Q: What surface does the binder cover on this target, a DUF2703 domain-containing protein from Acetoanaerobium?

The target sequence is: MFKLIIEWKHLDVDGETCERCSDTGENIVKAINSIESDLDNSNLDIQFIETALNDNEIKESNLILINKIKIEDIIDIKIFDNYCDSCSSLLGKETVCRAVNYNGYSYDEIPIDAIKEAIYKTLGIENKGLKQRSILSNTRTNCSNDSCC

The starting minibinder is: PPPSRRRRIYYIVRYFLRRLIRRAREYARARNGGDGNTVVYSYRDFRIAFRFRRALRILLRRELRAQ

A: It covers a strand edge, the neighbouring helix and an acidic loop. The binder's strand pairs with target F48 and E50, its second helix lies over target W8, V29 and I32, and its arginines meet the surrounding carboxylates. All structures and outcomes here are computed predictions, not laboratory measurements.

Q: What happens with binder swaps N37T, Y41F and S42P?

A: N37 rests on target A52, Y41 hydrogen-bonds to target E50, and S42 grazes target I46. The mutant is predicted to be deleterious. Backbone pairing survives, but the E50 bond and packing on target A52 and F48 go. No single swap can be blamed.

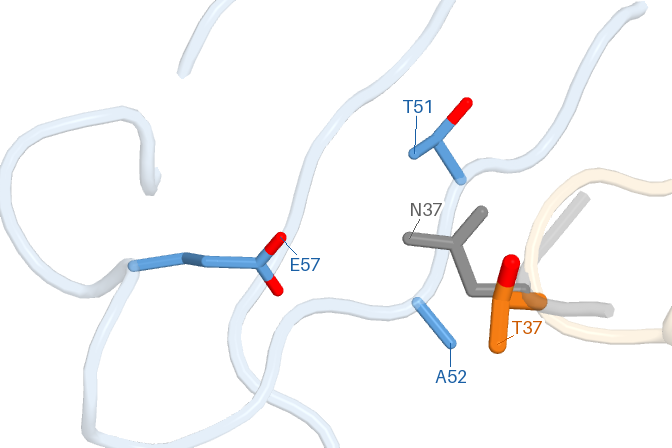
N37T is shown with the old side chain gray, the new one orange, and target T51, A52 and E57 blue. Here and below, any dashes link polar atoms that lie close in one sampled model; some don't hold up in repeat predictions, and the text doesn't count them.

Q: What about R14L, N37D and R61D?

A: R14 brushes target E16, N37 meets target A52, and R61 forms a salt bridge with target E19. The set is predicted to be neutral, so the baseline, the best design so far, stands. L14 packs against E16, perhaps offsetting the lost bridge and D37's closeness to the negative target E57.

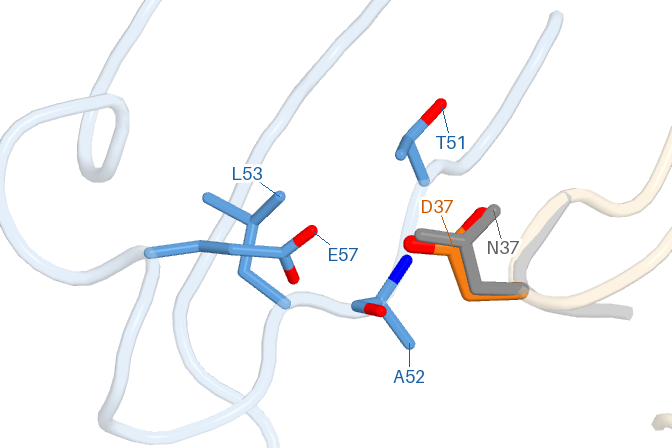
N37D appears beside target T51, A52, L53 and E57.

Q: R53 pairs with target E50. What does reversing its charge with R53E do?

A: The score is essentially unchanged. E53 makes no lasting contact, while binder R18 gains a bridge to target D14. The original pair appears dispensable.

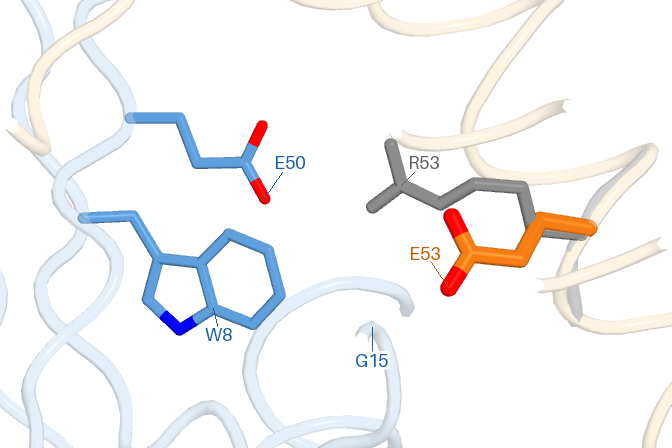
R53E is drawn with target W8, G15 and E50.

Q: And R18N, R54N and R57Y together?

A: R18 and R57 lie against the target's acidic loop, while R54 engages target S22, D23 and E26. This mutant is inferior by the score. Y57 keeps the old contacts, but the asparagines give up bridges to target E16 and D23, which may explain the decline.

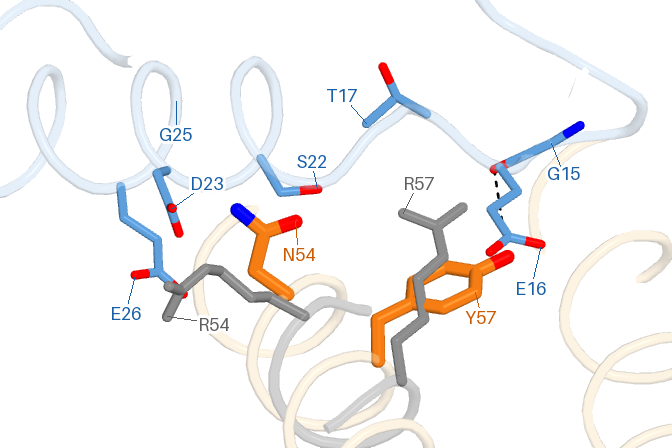
R54N and R57Y are shown near target G15, E16, S22, D23 and E26.

Q: R51 bridges to target E26 and leans on target V29. How does R51Q fare?

A: It is predicted to diminish binding sharply. Glutamine hardly reaches either partner, suggesting that arginine's length and charge matter in this baseline.

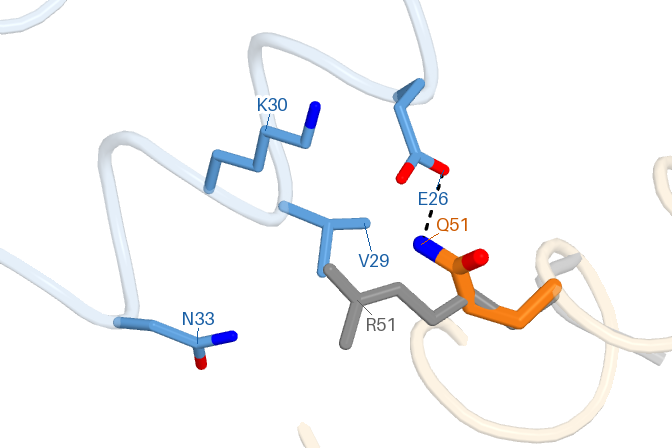
R51Q sits by target E26, V29, K30 and N33.

Q: V39 pairs its backbone with target E50. What about V39T?

A: It is predicted to be beneficial and joins the baseline. Threonine makes the same backbone bond, so the contacts don't explain the gain. Possibly it keeps valine's strand-favoring branched shape while better suiting polar surroundings.

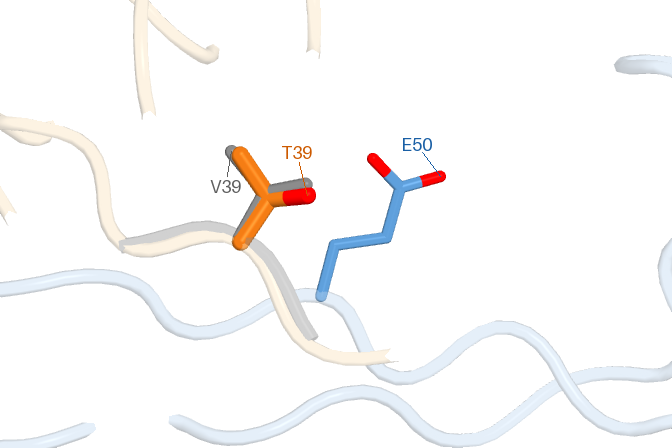
V39T is shown beside target E50.

Q: What comes of R47K, F50I and R53D?

A: R47 touches target V29, F50 covers target W8, G25 and E26, and R53 pairs with target E50. The combination is predicted to be strongly deleterious. The binder can no longer be placed reliably, so the cause stays unresolved.

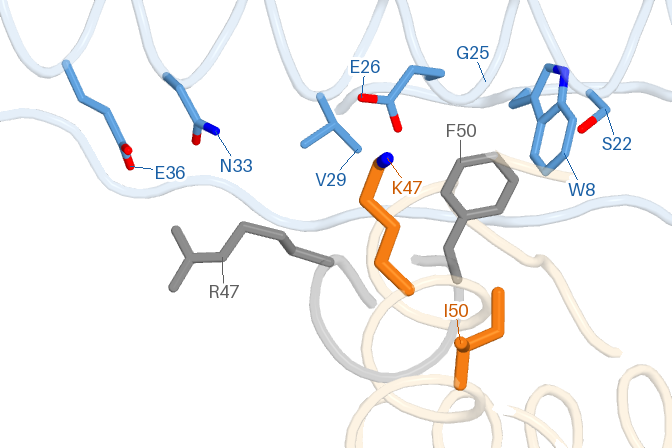
F50I and R47K, overlaid on the earlier design's pose, appear near target W8, G25, E26, V29 and N33.

Q: R25 bridges from the first helix to target D12 and E50. What does R25N do?

A: The mutant is far inferior by the score. N25 falls out of contact, and binder I21 leaves target G15. A long, positive side chain probably anchors this helix between the target's loop and strand.

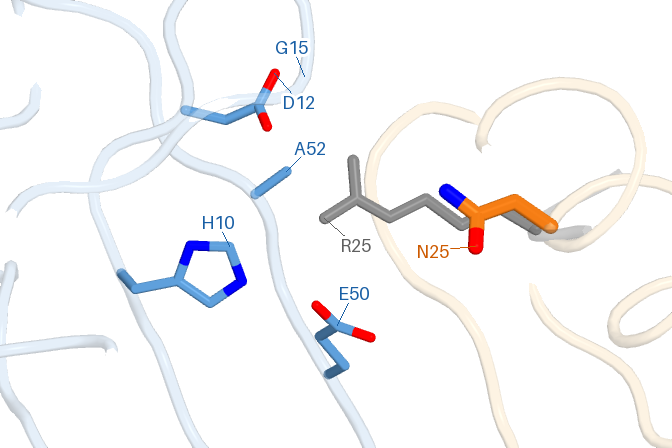
R25N is drawn with target H10, D12, G15, E50 and A52.

Q: Y41 touches target F48 and hydrogen-bonds to target E50. How about Y41F alone?

A: It is predicted to be neutral. F41 retains the backbone bond to F48 and still lies against E50, so the hydroxyl seems optional here.

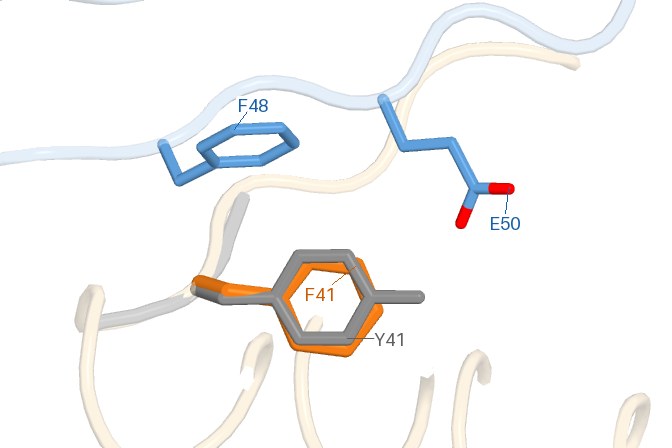
Y41F appears with target F48 and E50.

Q: R61 reaches target E19 and the backbone of target T17. What about R61K?

A: The score stays about level. Lysine drops the T17 bond but keeps the E19 bridge, so either positive residue apparently serves.

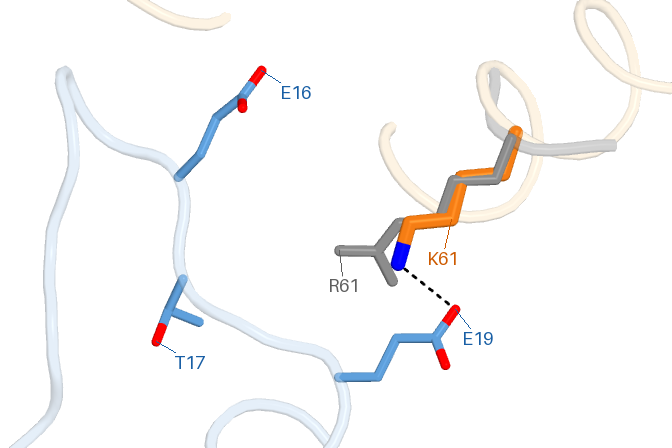
R61K is shown near target E16, T17 and E19.

Q: And R14M, where the arginine only skims target E16?

A: That is predicted to be neutral too. Methionine settles against E16, but nonpolar contact with a charged loop probably adds little.

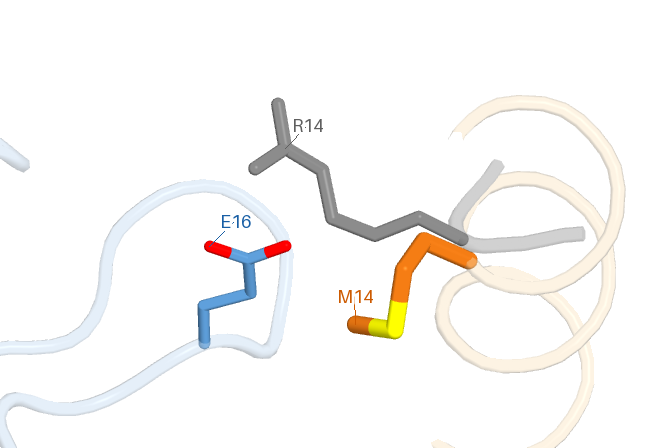
R14M sits beside target E16.

Q: What does Y43S do?

A: Y43 nestles against target I32, E36 and I46 and hydrogen-bonds to target V29 and N33. The swap is predicted to diminish binding. Serine touches target I46 and F48 but leaves the target helix, and binder R51 loses its contacts too. This site probably needs more bulk.

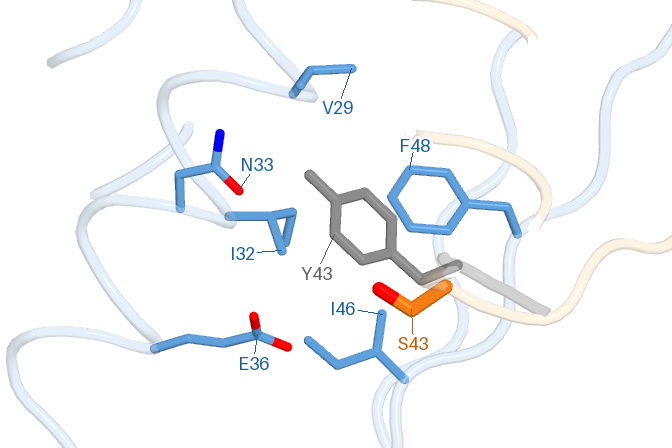
Y43S is drawn among target V29, I32, N33, E36, I46 and F48.

Q: How do R18Y, F50L and R54Q fare?

A: R18 touches target D14, F50 covers target W8, and R54 bonds to target S22 and D23. The mutant is level with the baseline by the score. Y18 shifts to target G15 and E16, L50 keeps W8 and adds target V29, and Q54 retains only target E26. Binder position 50 seems not to need a ring.

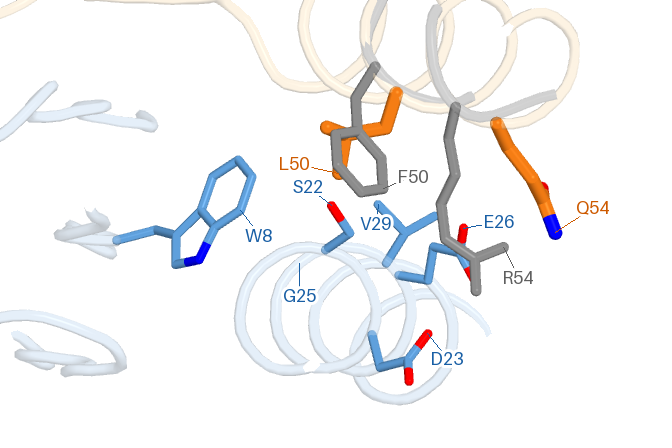
F50L and R54Q appear near target W8, S22, D23, G25, E26 and V29.

Q: What about Y43L, F50I and R53F?

A: Y43 lies against the target helix, F50 over target W8, and R53 opposite target E50. Together the swaps are predicted to boost binding, and all enter the baseline. L43 contacts target I32 and F48, I50 adds target V29, and F53 rests on target W8, H10 and E50. Better hydrophobic fit plausibly outweighs the lost polar contacts, including binder R51's bridge, though no swap earns individual credit. F50I was also in a strongly deleterious mutant, so context evidently matters.

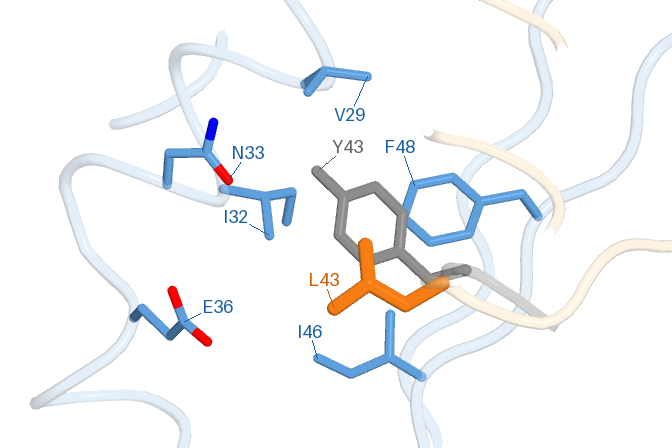
Y43L is shown among target V29, I32, N33, E36, I46 and F48.

Q: What follows from S42N, L60R and R62L?

A: S42 grazes target F48, and the others have no stable partner. The set is predicted to be neutral. R60 reaches target S89 and L90, but widening the footprint brings no evident net gain.

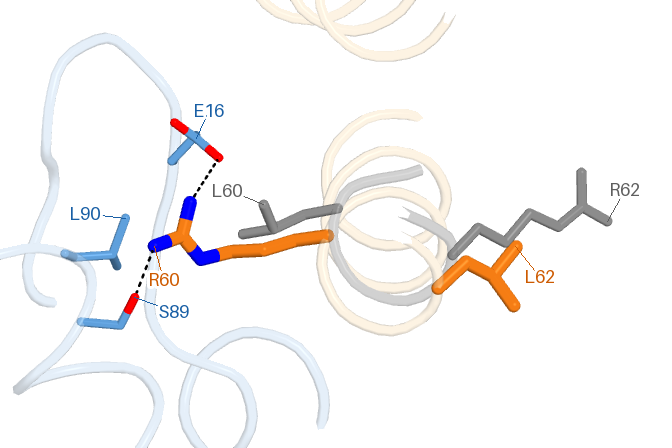
L60R and R62L are drawn with target E16, S89 and L90.

Q: And A30R, Y41F and S42N?

A: A30 is off the interface, while Y41 and S42 adjoin the target strand. This mutant is far inferior by the score and has no trustworthy placement. Y41F and S42N each appeared in neutral mutants, which casts suspicion on A30R without isolating it.

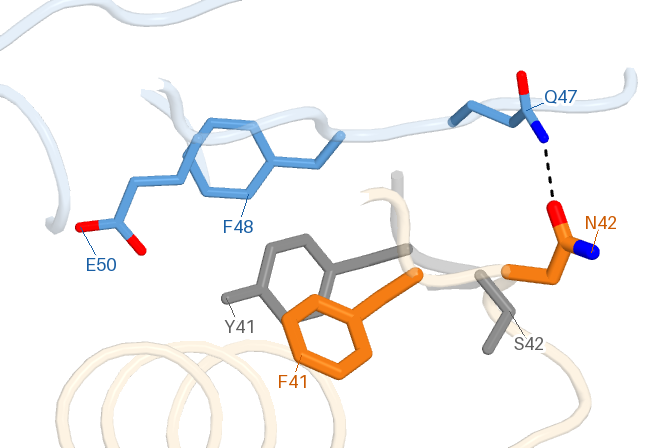
Y41F and S42N appear beside target Q47, F48 and E50.

Q: R29 has no lasting contact with the target. What does R29A do?

A: It is predicted to be strongly deleterious, leaving the binder's position uncertain. Interface contacts don't explain this. R29 might support the binder's fold or its overall attraction to an acidic surface.

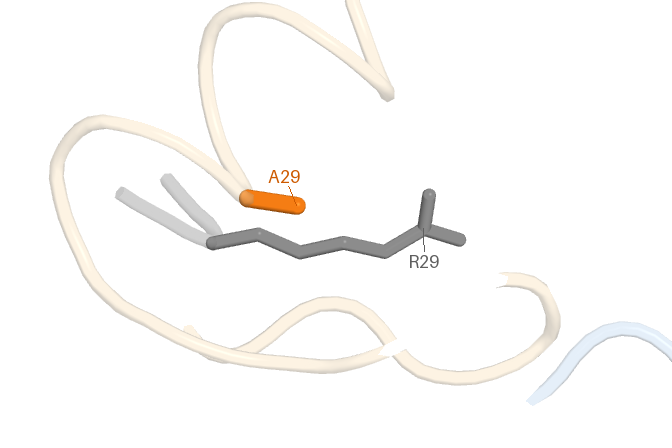
R29A is shown with no target residue near enough to draw.

Q: L17 also lacks a steady target partner. How does L17V fare?

A: It is predicted to be neutral. V17 stays off the target, and new polar contacts elsewhere may balance binder F53's lost packing on target W8 and H10.

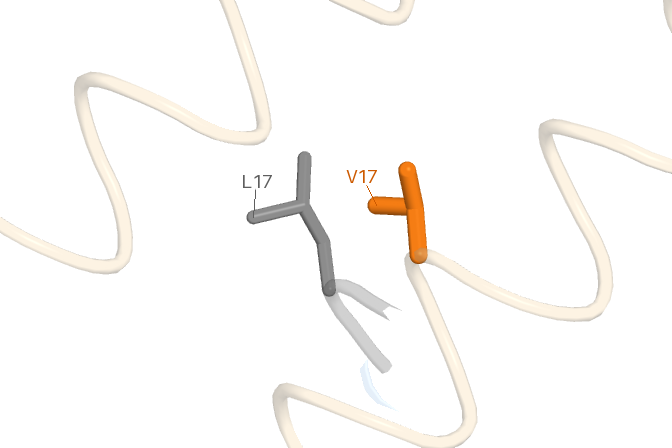
L17V appears with no target residue in drawing range.

Q: What about A30R, R31E and R65A?

A: None of the original residues holds on to the target. The mutant is predicted to diminish binding greatly. The replacements find no partners either, and modest contact shifts elsewhere offer little explanation. A30R is again a suspect, as is the reduced positive charge.

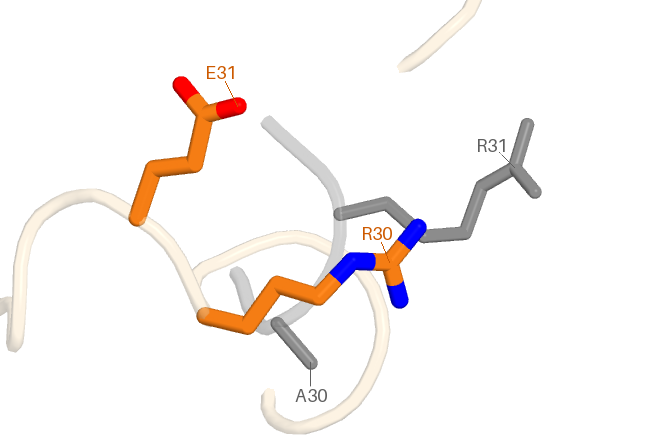
A30R and R31E are shown without any target residue close enough to include.

Q: Which design comes out best overall?

A: The one carrying V39T, Y43L, F50I and R53F. It is far superior to the start by the score, and its interface is predicted with confidence.

Its sequence is: PPPSRRRRIYYIVRYFLRRLIRRAREYARARNGGDGNTTVYSLRDFRIAIRFFRALRILLRRELRAQ

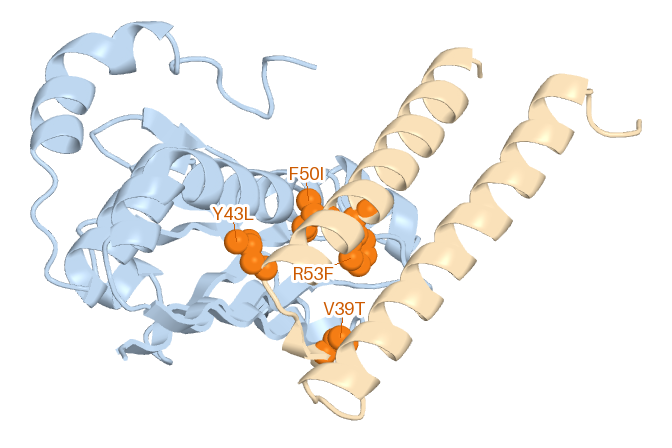
The whole final complex shows the target in pale blue, the binder in pale orange, and the changed side chains as orange spheres.

Q: So what does this target want from a binder?

A: The predictions favor backbone pairing from binder positions 37, 39 and 41 to target A52, E50 and F48, with threonine preferred over valine at 39. Alongside, they favor hydrophobic binder residues L43, F46, I50 and F53 over the patch formed by target W8, V29, I32 and F48.

Around that patch they favor positive side chains, especially binder R25 against target D12 and E50. Arginine also looks worth keeping at binder position 51, although its bridge is absent from the final model, while 14 and 61 are more tolerant. They argue against a small polar residue at 43 and against assuming that residues outside the interface are free to change, particularly binder R29 and possibly A30.